# Fitting a minibinder to a MarR-type helical surface

How does a small protein cover a greasy surface that has polar groups scattered through it? The target here, an HTH marR-type domain-containing protein from Bacteroidaceae, presents helices on which methionines, leucines and aromatic rings lie beside charged side chains. A binder has to bury the former without leaving the latter stranded, cut off from both water and partners.

The target sequence: MKTICMMRDLYKALAEFEAQFEKEYDLSLNEAMILCALQEAKEEMTSTALSARTGMAASHTSKVIRAVEEKELIKRALGKTDKRQMYFSLTPKGKERLKELNLEKVEVPERLKGVISE

The starting design, an 87-residue helical minibinder: GAEEAEGAVTILELMMRNPKEYPRFNFLFFLLLIRGLRILLGAMTAIEDDDEDDTDEEIARNRPSLRALPRSTKRRLRRVLRAIFFQ

Backbone model:
């Protein structure tokens, strides 16, 4: 990253990828991040845990959770140990949607192909 | 804003320090990388939004300016980007 022009070109490429991703999958990148985090955890997660895992602010995390919940991709339940704390997990629909979200099917920006290959 | 930029830098640093938890071929890692880079690169290029670009008006209003980021955060960003692209 030696010039502002190179950084601006990369920024535009990432913005284009994000727009294409959202159009193709009907999910924002943030929504996809929430689904993937829940899949990798193999367990229910609180909003605070999802916020920490994704780096989104608490208010933003809540908005994204509501968006994927409205799409019926996640569900909420009271915790068994702490019954005042809400936990989130994938629905069967959410798990099915995640089968289409993988590196083989998503068109990776050229500048990032070297980073995700070992 | 500034809070999102700090979160993005922190996540990218964690990904680099914990490769077992964030493997490079993992789709979550890919998404975190895209989001983090989008936020940080947008912050670092925001100074040029005084140009005649109408389509970036809403984005420019919501992007943290380069001036708003602490110097230490900018150094952390440069270190992360170098490690990602130049290792």
């Amino acid at each position: 990253m030696k010039t502002i022009c190179m950084m601006r070109d990369l920024y535009k490429a990432l913005a284009e990828f994000e727009a294409q991703f959202e159009k193709e999958y009907d999910l924002s990148l943030n929504e996809a991040m929430i689904l993937c985090a829940l899949q990798e955890a193999k367990e229910e997660m609180t909003s605070t845990a999802l916020s920490a895992r994704t780096g989104m602010a608490a208010s933003h995390t809540s908005k994204v959770i509501r968006a994927v919940e409205e799409k019926e991709l996640i569900k909420r339940a009271l915790g068994k140990t702490d019954k005042r704390q809400m936990y989130f997990s994938l629905t069967p629909k959410g798990k099915e949607r995640l089968k289409e979200l993988n590196l083989e099917k998503v068109e990776v920006p050229e500048r990032l192909k070297g980073v995700i290959s070992e | 804003g500034a809070e999102e930029a700090e979160g993005a830098v922190t996540i990218l640093e964690l990904m680099m320090r914990n490769p077992k938890e964030y493997p490079r071929f993992n789709f979550l890692f890919f998404l975190l990388l895209i989001r983090g880079l989008r936020i940080l690169l947008g912050a670092m290029t925001a100074i040029e939004d005084d140009d005649e670009d109408d389509t970036d008006e809403e984005i420019a209003r919501n992007r943290p300016s380069l001036r708003a980021l602490p110097r230490s955060t900018k150094r952390r960003l440069r270190r992360v980007l170098r490690a990602i692209f130049f290792q």

The structures and binding effects below are a prediction model's guesses, presumably reasonable but never measured. Each round mutates the best design so far, called the parent, and compares the variant with it.

## Round 1: F29V

Binder F29, in helix 2, only grazes target I116. Can the smaller valine take its place?

The modelled interaction gets much weaker, and the variant has no reliable pose, so F29 stays. Such a slight contact does not explain the loss. The ring may support the binder's own fold, or valine may suit the helix poorly.

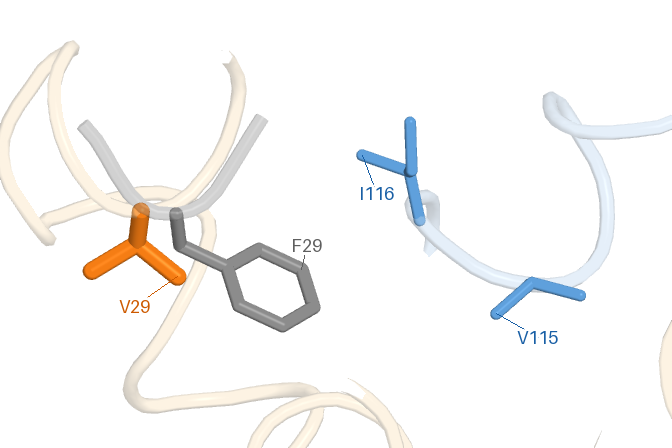
F29V near target V115 and I116, with the old side chain in gray, the new one in orange and target residues in blue. The close-ups each come from a single predicted structure, whose polar contacts are dashed; only those that persist from model to model count as bonds in the text.

## Round 2: I11E

In binder helix 1, I11 rests against target T54 and G55. What happens when it becomes glutamate?

The mutation is predicted to weaken binding greatly, leaving no convincing arrangement of the complex. A carboxylate is costly to pull out of water, and this patch probably offers little in return. The parent keeps I11.

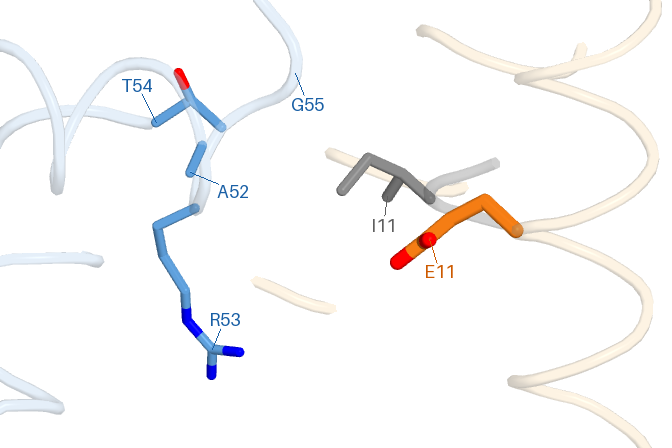
I11E beside target A52, R53, T54 and G55.

## Round 3: L28R

L28, early in binder helix 2, nestles among target M33, C36, A37 and E40. How does arginine fare next to that glutamate?

It is computed to be unfavorable, and leucine stays. The variant cannot be placed with confidence, but crowding a charge into mostly nonpolar surroundings plausibly costs more than a salt bridge could repay.

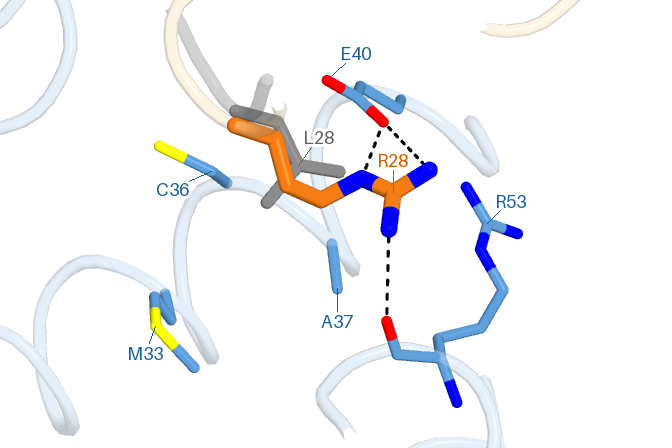
L28R with target M33, C36, A37, E40 and R53.

## Round 4: R35L

R35, in binder helix 2, hydrogen-bonds to target N30 and lies against target M33 and M56. Would leucine suit those methionines?

R35L is strongly disfavored by the calculation, which finds no dependable pose, and is dropped. Leucine is shorter than arginine and lacks its polar tip, so the position may need both reach and polarity.

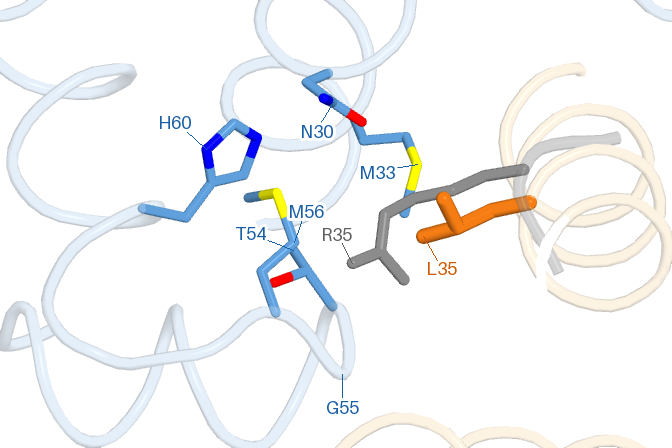
R35L among target N30, M33, M56 and their neighbors.

## Round 5: E21Y and M44T

Binder E21, in a loop, brushes target R53, while binder M44, in helix 2, leans on target M7. What do tyrosine at 21 and threonine at 44 do together?

They are predicted to diminish binding sharply, and neither is kept. The binder's placement becomes uncertain. Threonine has less reach than methionine and is a poorer helix former, but either mutation could be responsible.

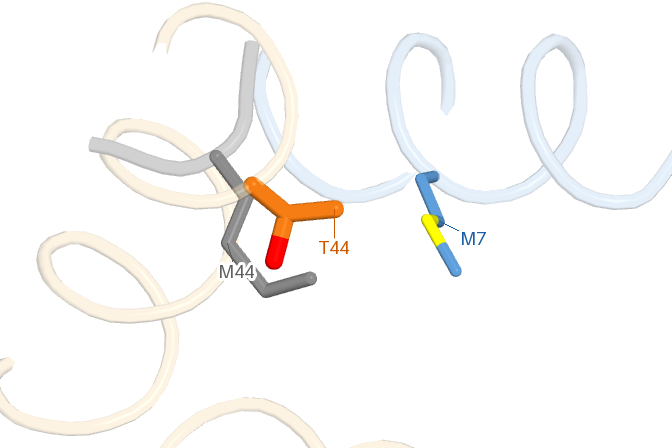
M44T next to target M7.

## Round 6: L81F

L81, in binder helix 4, makes no consistent contact with the target. Does phenylalanine change anything?

The modelled interaction gets much stronger, and this variant becomes the parent. F81 reaches target T3 and M7, suggesting that the larger ring covers surface that leucine leaves open. Other contacts shift too: binder L31 picks up target L29 and binder R63 meets target Y11, while binder Y22 lets go of target R53.

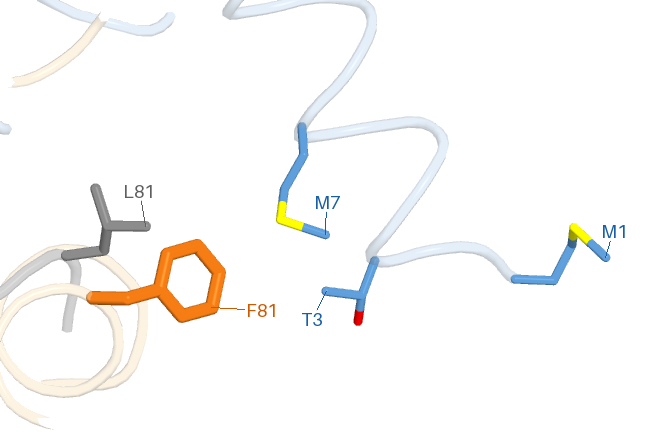
L81F with target M1, T3 and M7.

## Round 7: L31F and L41V

In binder helix 2, L31 touches target F21, L29, A32 and M33, and binder L41 touches target M7, L10 and Y11. What if the first grows to phenylalanine while the second shrinks to valine?

The pair is computed to be highly unfavorable, so both leucines stay. Yet both positions keep their partners, and F31 even adds target C36 and L101. The ring may crowd its neighbors, since binder F27 loses target C36, or valine may fit more loosely. The two effects cannot be separated here.

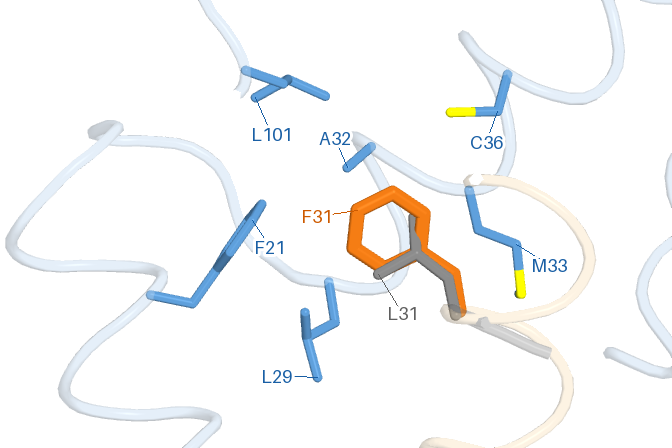
L31F amid target F21, L29, A32, M33, C36 and L101.

## Round 8: R35Y

In the current parent, binder R35 lies along target M33 and M56. Can tyrosine, with its flat ring and hydroxyl, do that job?

Binding is predicted to weaken severely, with no trustworthy pose, and arginine remains. Like leucine, tyrosine lacks a long, flexible chain ending in a positive charge, which may be what this spot requires.

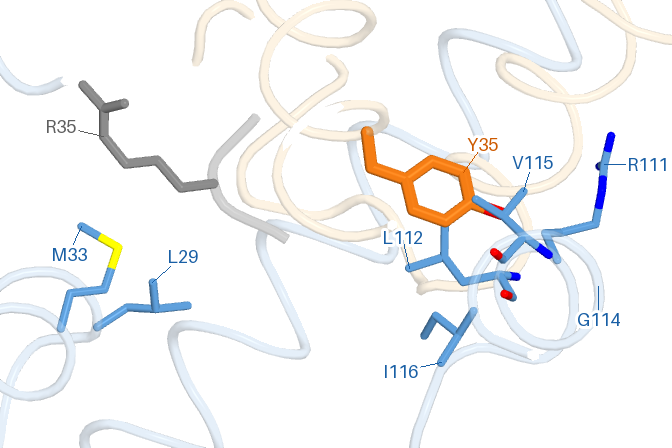
R35Y, with the variant laid onto the earlier design's pose, shown with target residues including L29, M33, L112 and V115.

## Round 9: D49M

D49, in the loop after binder helix 2, forms a salt bridge with target R8. What comes of trading it for methionine?

Predicted binding is about the same, and the parent stands. M49 finds no lasting partner, so the salt bridge appears dispensable, perhaps because water competes well for charges at the rim of an interface.

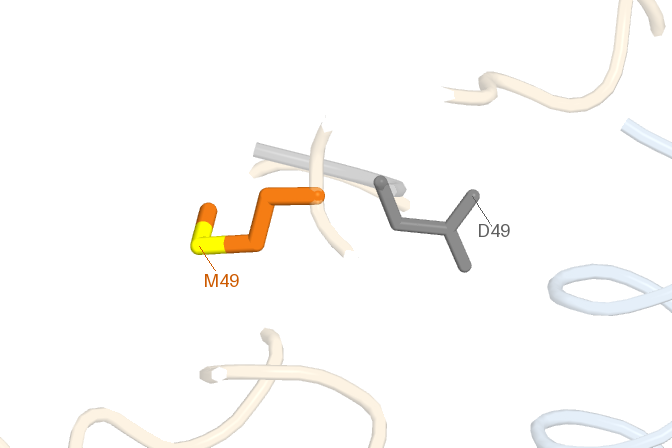
D49M, with the old binder laid onto the new pose and no target residue close enough to draw.

## Round 10: T45I

T45, late in binder helix 2, contacts target M7 and R8. How does isoleucine, similarly branched but nonpolar, compare?

T45I is predicted to strengthen binding and is carried forward. I45 retains both contacts and adds target I4 and Y11, although binder R63 loses touch with that tyrosine. Replacing a hydroxyl with more hydrocarbon probably suits this largely oily patch.

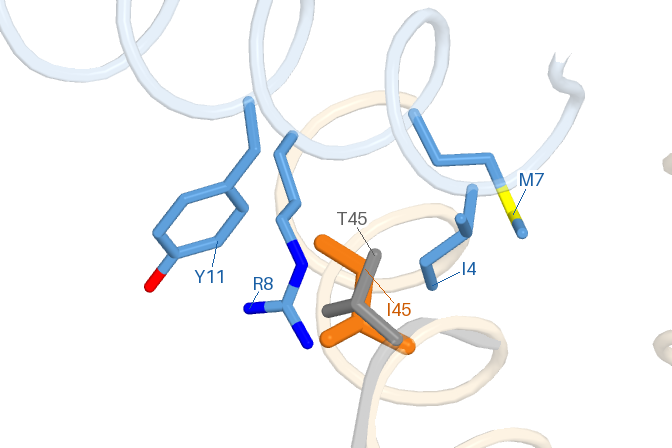
T45I with target I4, M7, R8 and Y11.

## Round 11: R35L

With F81 and I45 in place, binder R35 hydrogen-bonds to target N30 and touches target M33 and M56. Does leucine behave differently in this background?

Once again the modelled interaction gets far weaker, and no credible pose emerges. The gains elsewhere apparently cannot replace what arginine supplies, so R35 stays.

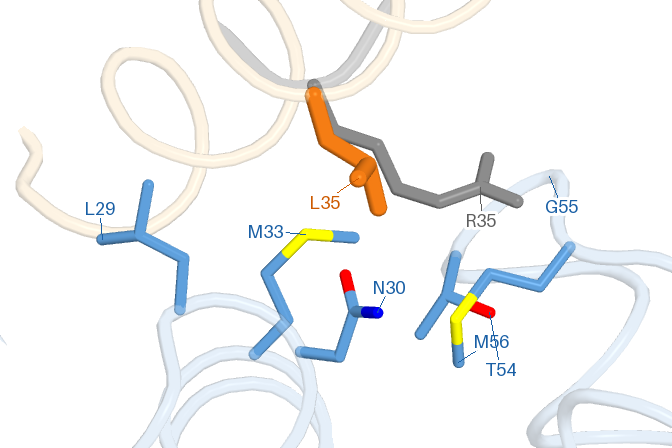
R35L near target L29, N30, M33, T54, G55 and M56.

## Round 12: T55D

T55 sits in a binder loop and has no regular partner on the target. Does a negative charge here matter?

The calculation is essentially indifferent, and T55 is retained. Aspartate does not engage the target either, which likely explains the result. Elsewhere, binder R24 gains a hydrogen bond to the backbone of target E118, to no evident benefit.

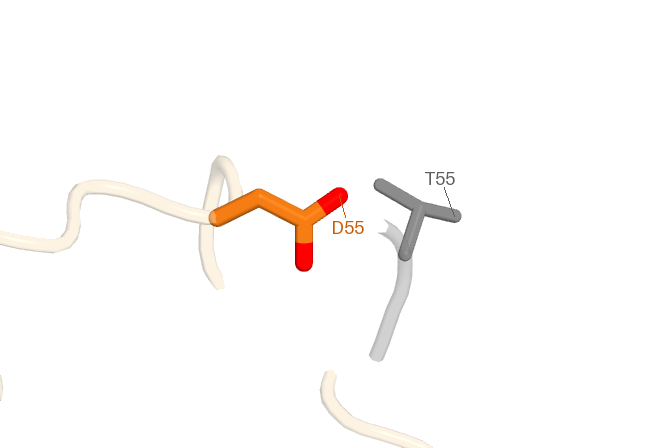
T55D, with the old binder laid onto the new pose and no target residue within drawing range.

## Round 13: N26S

N26, just before binder helix 2, hydrogen-bonds to target E40. What does the shorter serine do?

The modelled interaction hardly changes, so the parent keeps N26. Serine also bonds to target E40, suggesting that either small polar side chain will serve. Meanwhile, contacts form around target R53, and binder E4 loses target M56 and A57.

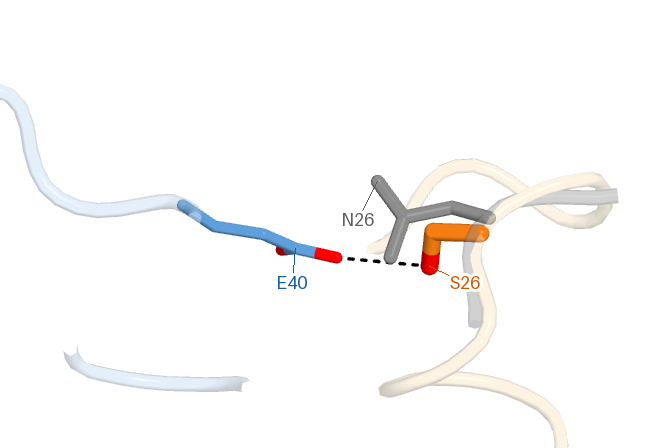
N26S beside target E40.

## Round 14: L28F

Binder L28 still sits against target M33, C36, A37 and E40. Is there room for an aromatic ring?

The swap is computed to be roughly neutral and is not adopted. F28 exchanges target M33 for target R53, while binder L32 takes up contact with the methionine. Alongside L28R, this suggests that the site accepts nonpolar bulk more readily than positive charge.

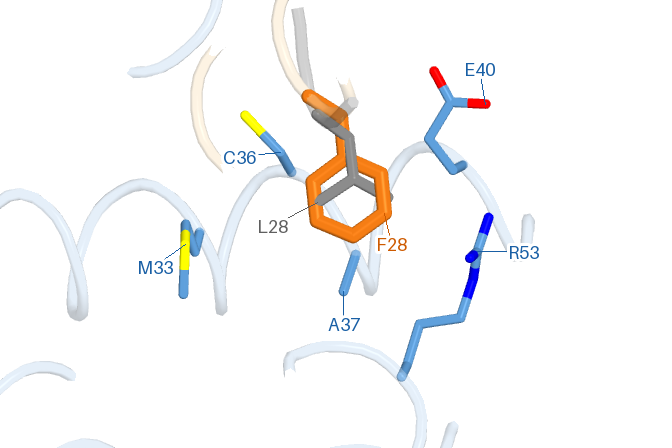
L28F among target M33, C36, A37, E40 and R53.

## Round 15: A68R

A68, in binder helix 3, has no persistent contact with the target. What does a long, charged arginine bring?

Predicted binding stays about level, and the parent is unchanged. R68 finds no stable partner on the target and presumably faces water. Binder E4 loses contacts with target M56, A57 and H60 at little apparent cost.

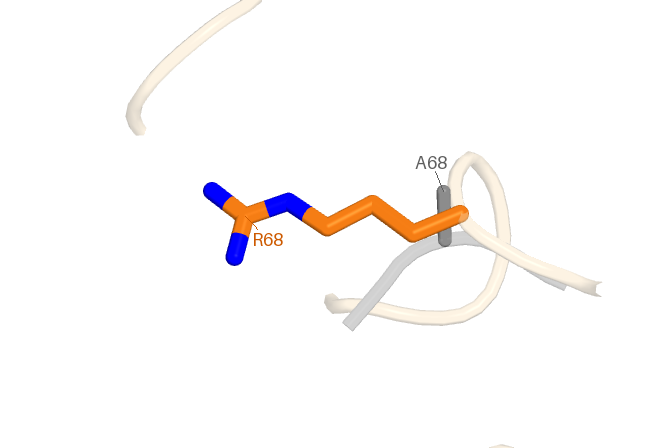
A68R, with no target residue near enough to show.

## Round 16: F25S and G42L

Binder F25, in a loop, has no steady hold on the target, and binder G42, in helix 2, only skims target Y11. What follows from serine at 25 and leucine at 42?

Together they are predicted to boost binding, and both are kept. L42 settles against target Y11, while S25 remains unengaged. From binder helix 3, E58 now hydrogen-bonds to that tyrosine and I59 rests on it. Target I4 trades binder I45 and E48 for D49.

Enclosing the tyrosine is a plausible explanation, and leucine also favors a helix more than glycine does. Neither mutation is tested alone, however, so the credit belongs to the pair.

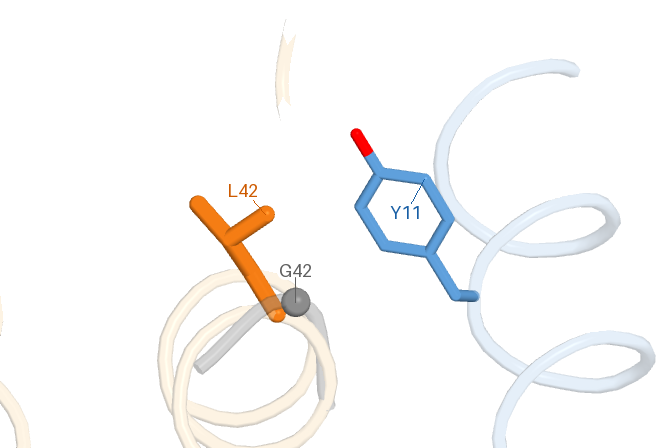
G42L next to target Y11.

## The design with F25S, G42L, T45I and L81F

The best design overall carries these four mutations and is predicted to bind much more strongly than the start, with a confidently modelled interface.

Its sequence: GAEEAEGAVTILELMMRNPKEYPRSNFLFFLLLIRGLRILLLAMIAIEDDDEDDTDEEIARNRPSLRALPRSTKRRLRRVFRAIFFQ

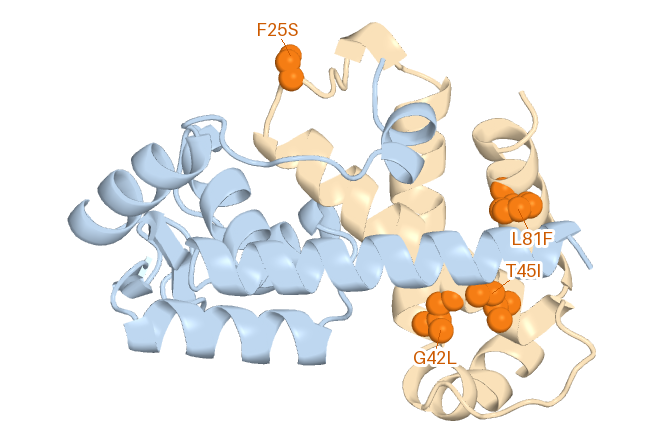
The whole final complex, with the target in pale blue, the binder in pale orange and side chains that differ from the start as orange spheres.

## What this target wants from a binder

The predictions favor a long, mostly nonpolar face on binder helix 2. At one end, binder F27, L28 and L31 cover the patch around target M33 and C36, with leucine or phenylalanine acceptable at 28. Binder F30 and I34, never varied here, meet target F17 and I116. Farther along, binder L41, L42, M44 and I45 cover target M7 and Y11. Added hydrophobic bulk is favored in this area: isoleucine at 45, phenylalanine at 81 in helix 4 and, at least alongside F25S, leucine at 42.

Polar partners complete the face. Arginine is strongly preferred to leucine or tyrosine at binder position 35, near target N30. Binder R38, also untested, pairs with target E18, and either asparagine or serine at 26 can bond to target E40. The substitutions tried at binder positions 49, 55 and 68 make little predicted difference.

The calculations argue against glutamate at 11 or arginine at 28, where nonpolar side chains lie against the target, and against shrinking binder F29 to valine. They also disfavor the pairs E21Y with M44T and L31F with L41V. The latter is a reminder that a side chain can touch more target residues without the design being predicted to bind better.